Mutating a minibinder against Pyrobaculum Csl4

The target is the exosome complex component Csl4 from Pyrobaculum.

Target sequence: MKKAVVTPGEVVAYAEEFETKGAVYNTGYEYRAATLGIAAYDPKTHTAVVKPTRKPPIPQPGTVVYCQVTSKGRRAYQLRCFAVEEGRSPADMKYTITGVLPHFFSDGELGIGDYIRAKVVSTYGPPIIVSIRGPTYGAVLSRCPKCGTVLKRRGMTLNCPNCSTEVKRKLAVGYYTG

Starting binder sequence: GVEDLSPEQKQFYKDMLDLVGDMMKYHKKRIEKYKDDPEIYEEAVKAYNKYEKQAKDLIDNPTPENMKELMDKYLNN

Here is the predicted structure of the unmutated complex.
């Protein structure tokens, strides 16, 4: 019995060749994995099975992640983390994981809804703990709190082009430019 | 001891203990909530134990050398 890790949307089997069980879906002539899991092939029964993994991979310490600030608590921001940096660009994790950014790991202000670039510092379990300390971490896209327009960078601050409101955020390198 | 730490190191020590304590409390609630889900239960127990060990290491080793090492790890890249 052969086993392989599969990701969502990956072709598992063709409908003419195999019966399928588990977390699969049918596109007419292909069966594809519905989730991250282990595909197993039984040649005796011509059956392909995808067993979902219950634990998505957790980004390890030192990894750069992209998250959205979901709320601001007394000691920390709560985050939804959705991508990791591979090489020079974000790569979608194809799932999300809860993150926590303690205020003492923040060297500047963030707002709810901000997209941020952060470094993973601890992964003993969900949530992952991240930091934005350092010149390359911080907001990569923020919206105006009054009107929701994407804020434009003006030097060390952000400006709403609709409201002319000035907003302070800790900015990452590569803050959105349009 | 703690009395030998710089003001900056004392603040880091307190903040790290608070963080670790919050994580222990979070996972303790998960242990209680998910008693009937062995995978989540075991995950939460493992996470709790790792944070508990980190808390013990902080409490047992509040030296300037240890705080410098931890601050370099968590605050500097």
């Amino acid at each position: 019995m052969k086993k392989a890790v599969v990701t969502p949307g990956e072709v598992v089997a063709y409908a003419e060749e195999f019966e399928t069980k588990g977390a699969v879906y049918n596109t007419g002539y292909e069966y594809r994995a519905a989730t991250l899991g282990i595909a197993a092939y039984d040649p005796k029964t011509h059956t392909a099975v995808v067993k979902p993994t219950r634990k998505p991979p957790i980004p390890q310490p030192g990894t750069v992640v992209y998250c959205q600030v979901t709320s601001k608590g007394r000691r920390a921001y709560q985050l939804r983390c959705f991508a990791v940096e591979e090489g020079r660009s974000p790569a979608d994790m194809k799932y999300t994981i809860t993150g926590v950014l303690p205020h003492f790991f923040s060297d500047g202000e963030l707002g709810i809804g901000d997209y941020i670039r952060a470094k993973v510092v601890s992964t003993y379990g969900p949530p992952i703990i991240v930091s934005i300390r350092g010149p390359t971490y911080g907001a990569v896209l923020s919206r105006c709190p009054k009107c929701g327009t994407v804020l434009k960078r003006r030097g060390m601050t952000l400006n709403c082009p609709n409201c002319s409101t000035e907003v302070k955020r800790k900015l990452a390198v590569g803050y959105y430019t349009g | 001891g703690v009395e030998d730490l710089s003001p900056e190191q004392k603040q880091f020590y307190k903040d790290m203990l608070d963080l670790v304590g919050d994580m222990m409390k979070y996972h303790k609630k998960r242990i209680e909530k998910y008693k009937d889900d062995p995978e989540i239960y075991e995950e939460a127990v493992k996470a709790y134990n790792k944070y508990e060990k980190q808390a013990k290491d902080l409490i047992d080793n509040p030296t300037p050398e240890n705080m410098k090492e931890l601050m370099d790890k968590y605050l500097n890249n």

Every structure and every verdict on binding here comes from computational prediction, not from measurement.

Step 1. The variant with D22Y and K50W is predicted to bind far worse than the starting design, which remains the parent sequence. In the parent, binder Asp22 forms a salt bridge with target Arg75, and binder Lys50 lies against target Tyr124. The variant cannot be placed reliably on the target. The lost charge pair or the bulk of either new ring could be responsible.

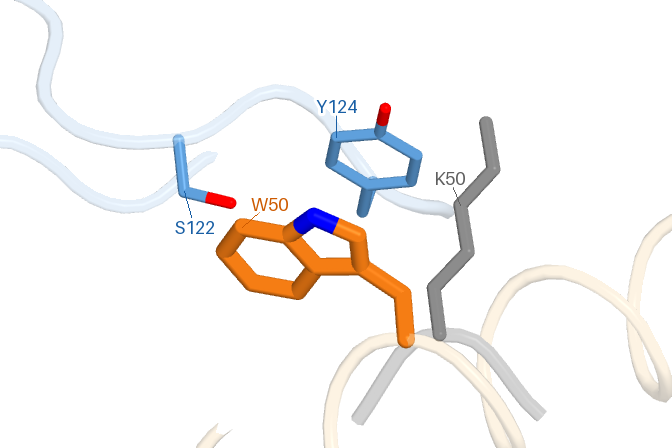
K50W is shown near target Ser122 and Tyr124, with the old side chain in gray, the new one in orange and the target's residues in blue. Here and below, any dashes link polar atoms that lie close in one sampled model; a bond that most other predictions lack is treated as absent in the text.

Step 2. As for Y51E, the binder ends up with far weaker predicted binding, and the mutation is dropped. Tyr51, on binder helix 2, rests against target Tyr124 and Ile129, whereas the glutamate variant has no dependable binding mode. A charged carboxylate is probably a poor substitute for an aromatic ring on this largely nonpolar surface.

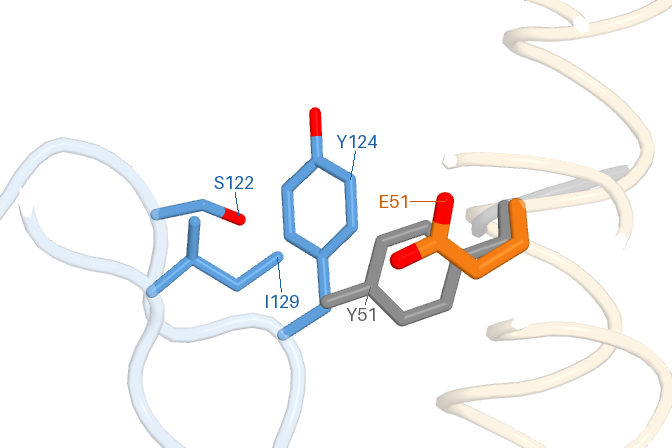
Y51E is laid onto the parent's pose beside target Ser122, Tyr124 and Ile129.

Step 3. Consider M16Y with R30K. Modelled affinity falls sharply relative to the parent sequence, so neither is kept. Binder Met16 contacts target Phe104, while binder Arg30 only grazes target Pro126. The variant's placement is uncertain. A rigid tyrosine may not fit where flexible methionine does, but the two mutations are not tested separately.

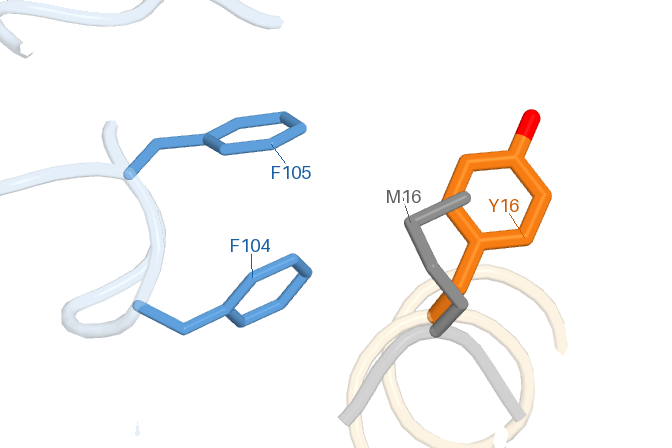
M16Y is shown with target Phe104 and Phe105.

Step 4. Predicted binding with K50R holds, and the parent sequence stays. Like lysine, arginine lies against target Tyr124, and it adds a hydrogen bond to that residue's backbone. An extra hydrogen bond need not bring a net gain, perhaps because both partners must give up water to form it.

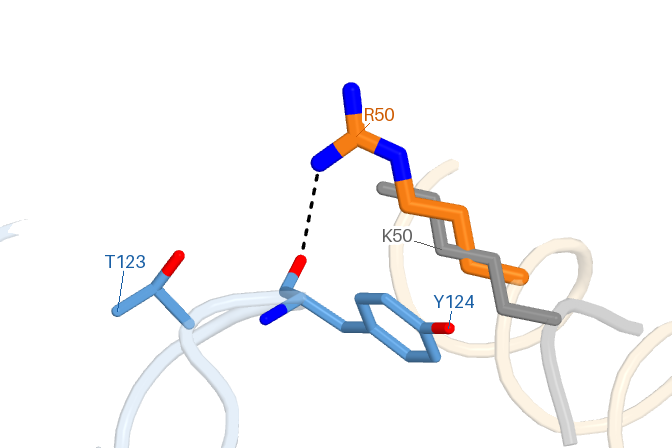
K50R is shown with target Thr123 and Tyr124.

Step 5. For the variant with E43D and N77W, the computed verdict is detrimental, and the pair is discarded. Binder residue 43 trades its contact with target Pro126 for a salt bridge to target Lys55. At the binder's C terminus, Asn77 hydrogen-bonds to target Lys119, but tryptophan finds no lasting partner. Nearby, binder Tyr74 loses target Phe105 and binder Leu75 loses target Arg133. The new salt bridge apparently cannot repay these losses.

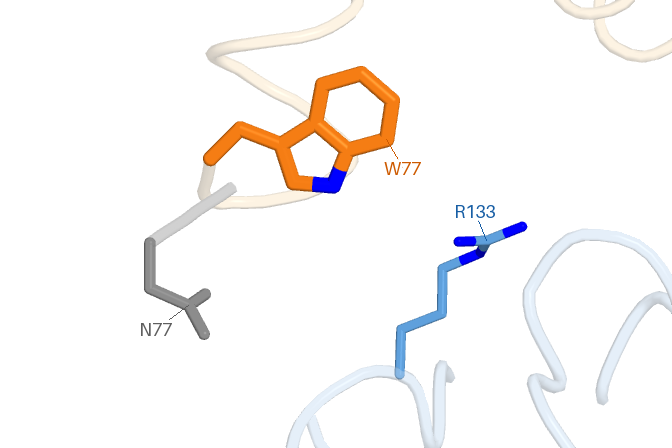
N77W is shown near target Arg133, with the parent laid onto the new pose.

Step 6. As for D15N, the binder is predicted to bind better, and this variant becomes the parent sequence. Both side chains touch target Phe104, but a neutral amide is plausibly easier than a carboxylate to hold against an aromatic ring. Contacts also appear elsewhere: binder Phe12 meets target Phe104, binder Leu19 reaches target Phe105, and binder Asn77 hydrogen-bonds to target Ser131.

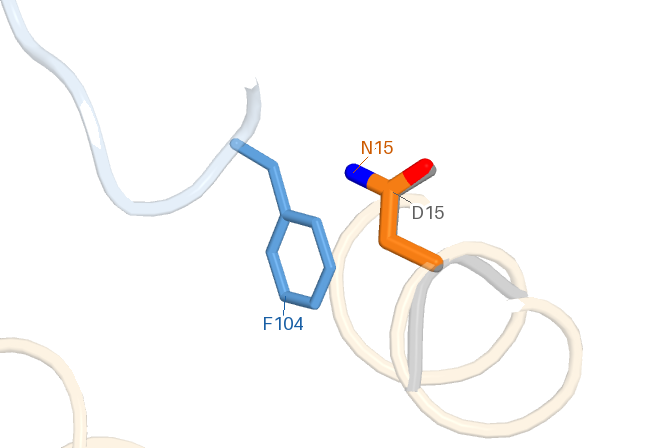
D15N is shown beside target Phe104, with the parent laid onto the new pose.

Step 7. Consider N15D, Y26E, E43Q and K50A together. Expected affinity is greatly lowered, and the set is rejected. In the parent, binder Asn15, Tyr26, Glu43 and Lys50 contact target Phe104, Pro127, Pro126 and Tyr124, respectively. The variant yields no trustworthy complex. Undoing step 6 probably costs something, as may removing the ring at 26 and shortening residue 50, but the blame cannot be apportioned.

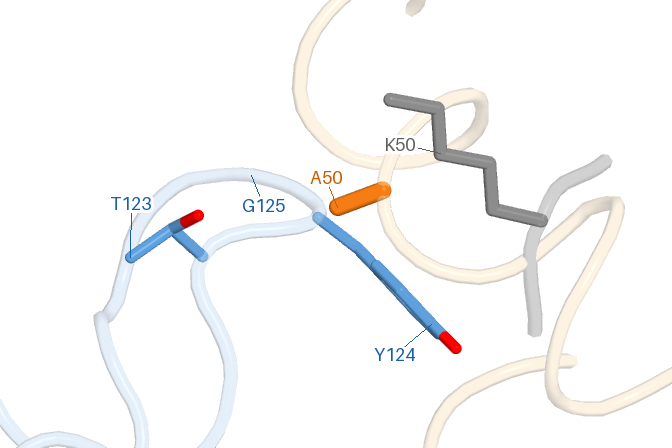
K50A is laid onto the parent's pose near target Thr123, Tyr124 and Gly125.

Step 8. Predicted binding with D22I worsens greatly, so binder Asp22 stays. Isoleucine cannot form the salt bridge to target Arg75, and the binder's position becomes uncertain. The likely cost is the lost charge pair, perhaps compounded by putting a bulky, branched hydrocarbon beside the arginine's charge.

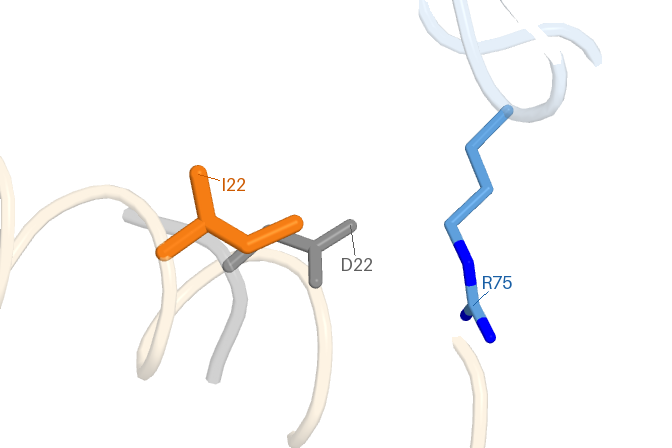
D22I is shown with target Arg75.

Step 9. The variant with Q11E, L19I, H27Q and K50I is computed to be beneficial and becomes the parent sequence. Binder Glu11 reaches target Phe104, where glutamine had no consistent contact. Binder Ile19 keeps leucine's contacts with target Pro102 and Phe105 but exchanges Ile129 for Phe104. Binder Gln27 preserves the hydrogen bond to the backbone of target Pro126, and binder Ile50 still lies against target Tyr124, suggesting that this contact needs no positive charge. Elsewhere, binder Tyr51 gains a hydrogen bond to target Ser122, while binder Asn77 lets go of target Ser131, Arg133 and Tyr137. Fuller coverage of Phe104 may explain the gain, though no single mutation can claim it.

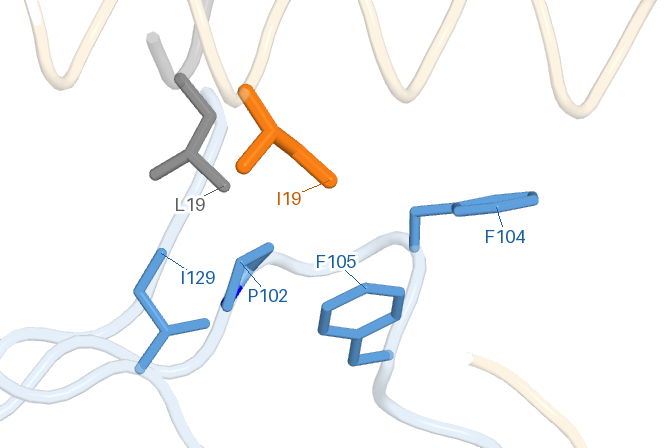
L19I is shown among target Pro102, Phe104, Phe105 and Ile129.

Step 10. As for Y74I with N77R, the binder ends up with weaker modelled binding, and both are dropped. Binder Ile74 keeps the contact with target Val121 and adds Phe105, but binder Arg77 loses the backbone hydrogen bond that asparagine makes to target Lys119. On helix 1, Asp18 gains a salt bridge to target Arg75, while Ile19 slips off target Phe104. The losses seem to outweigh the gains.

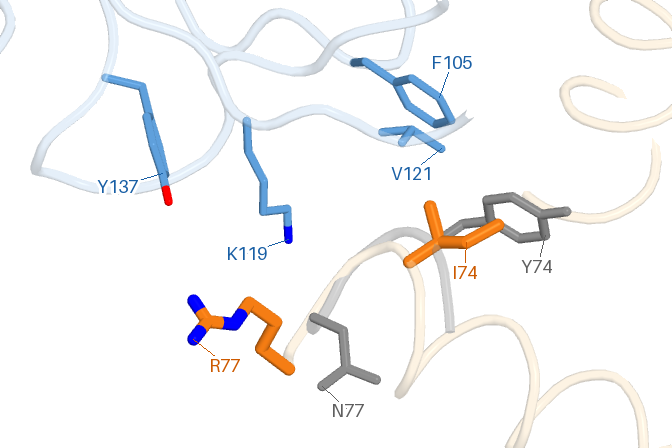
Y74I and N77R are shown with target Phe105, Lys119, Val121 and Tyr137.

Step 11. Consider N76Y. Predicted affinity is essentially unchanged, and the parent sequence is retained. Neither residue at this binder loop position engages the target steadily, so the added ring presumably has nothing to contribute.

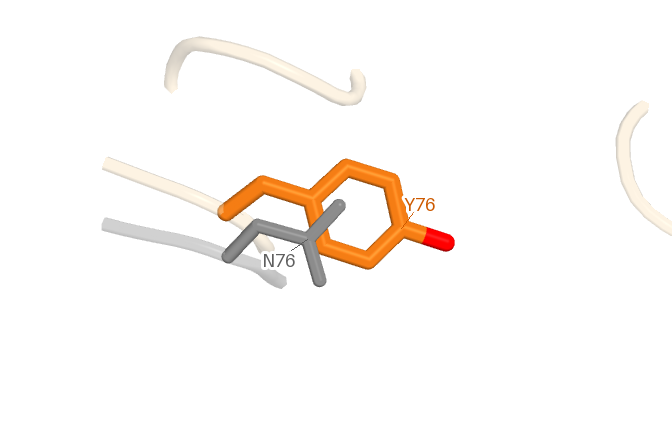
N76Y is shown, with no target residue close enough to draw.

Step 12. Computed binding with E42K and E69R holds, and neither is carried forward. These positions, on binder helices 2 and 3, make no persistent target contact before or after, which is probably why even reversing their charges matters little.

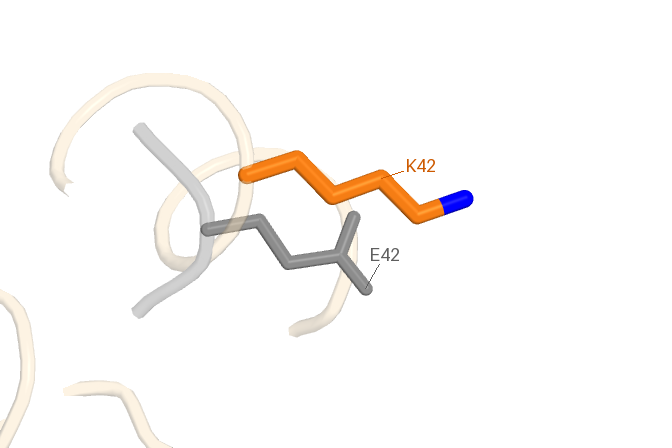
E42K is shown, with no target residue near enough to include.

Step 13. For the R30Y variant, the predicted effect is detrimental, so binder Arg30 stays. Both side chains rest against target Pro126, and in the variant binder Tyr26 gains a hydrogen bond to target Gln78 and a contact with target Val100. The contacts do not explain this result.

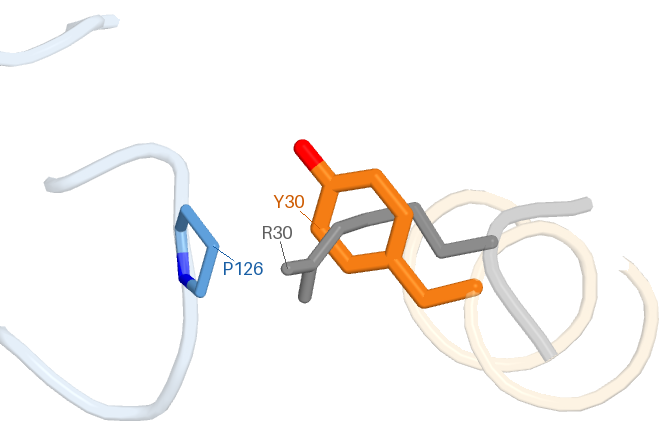
R30Y is shown with target Pro126.

Step 14. As for F12M with R30Q, the binder is expected to bind far worse, and the parent sequence stands. Binder Phe12 sits against target Phe104 and binder Arg30 against target Pro126, while the variant settles into no reliable arrangement. Losing the contact between the two phenylalanine rings is a plausible cause, but step 13 suggests that position 30 is sensitive too.

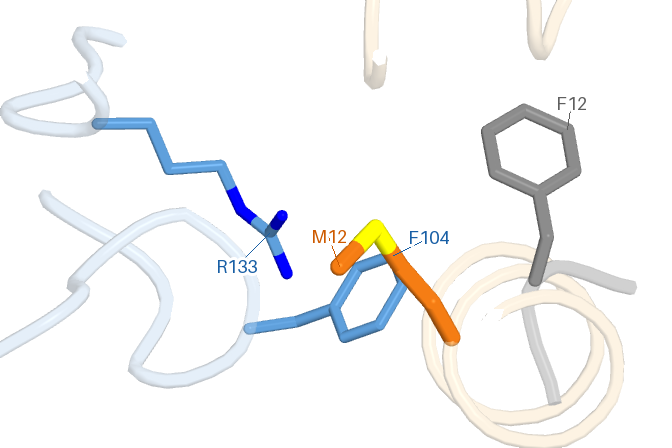
F12M is laid onto the parent's pose near target Phe104 and Arg133.

Step 15. Consider E43Q with A47T. Modelled affinity is raised, and both mutations enter the parent sequence. Binder Ala47 only brushes target Tyr124 and Gly125, whereas threonine sits against Tyr124 and hydrogen-bonds to its backbone. Binder residue 43 eases away from target Pro126 and now just skims that loop. Threonine's methyl and hydroxyl groups suit a site offering both a ring and exposed backbone, although removing the charge at 43 may also contribute.

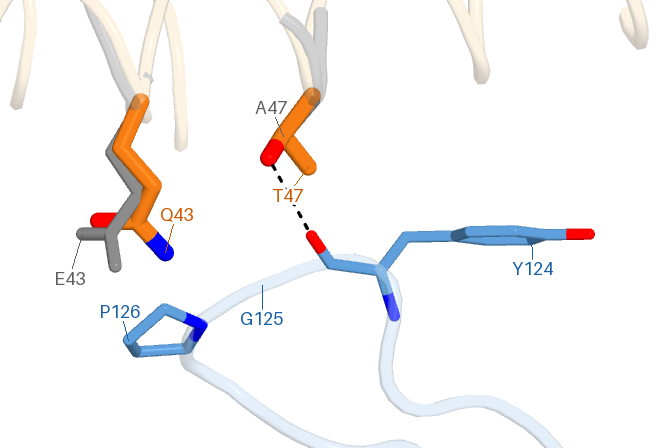
E43Q and A47T are shown with target Tyr124, Gly125 and Pro126.

Step 16. Predicted binding with D22A and N77A worsens, and the pair is not kept. Binder residue 22 loses its salt bridge to target Arg75, and binder residue 77 its backbone hydrogen bond to target Lys119, each leaving only a faint contact. Binder Met23 also parts from target Val100. Binder Asp18 now pairs with Arg75, which may help explain why the decline is smaller than with D22I.

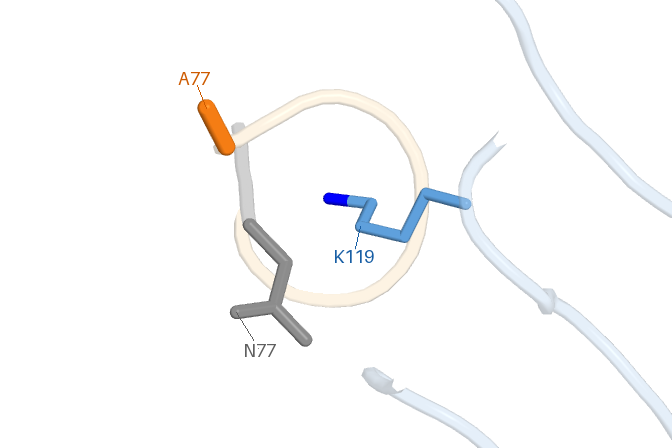
N77A is shown with target Lys119.

The best design overall comes from step 15. It carries Q11E, D15N, L19I, H27Q, E43Q, A47T and K50I, has a confidently modelled interface, and is predicted to bind far better than the starting design.

Final binder sequence: GVEDLSPEQKEFYKNMLDIVGDMMKYQKKRIEKYKDDPEIYEQAVKTYNIYEKQAKDLIDNPTPENMKELMDKYLNN

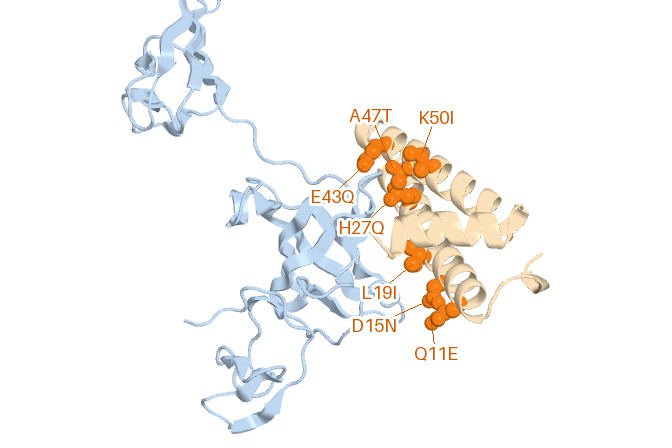
The whole final complex is shown with the target in pale blue, the binder in pale orange and the side chains that differ from the start as orange spheres.

Against this target, the predictions favor covering the nonpolar patch at Pro102, Phe104 and Phe105 with binder helix 1. That means an aromatic ring at 12, methionine at 16, an aliphatic side chain at 19 and a neutral amide at 15, the only gain traced to a single mutation. Further along the helix, they favor aspartate at 22 opposite target Arg75, while binder Met23 and Tyr26 cover target Pro127.

Around the target's Tyr124 to Pro126 loop, the favored binder combines packing from Ile50, Arg30 and an aromatic residue at 51 with hydrogen bonds from Gln27 and Thr47 to the target backbone. Near its C terminus, it keeps Tyr74 and Leu75 against target Phe105, and Asn77 beside target Lys119.

The predictions argue most directly against a carboxylate at binder position 15 or 51, isoleucine at 22 and tyrosine at 30. Replacing binder Phe12, Met16, Tyr26, Tyr74 or Asn77 also looks risky, though that evidence comes only from combined mutations. Changes away from the interface, at binder positions 42, 69 and 76, offer no predicted benefit.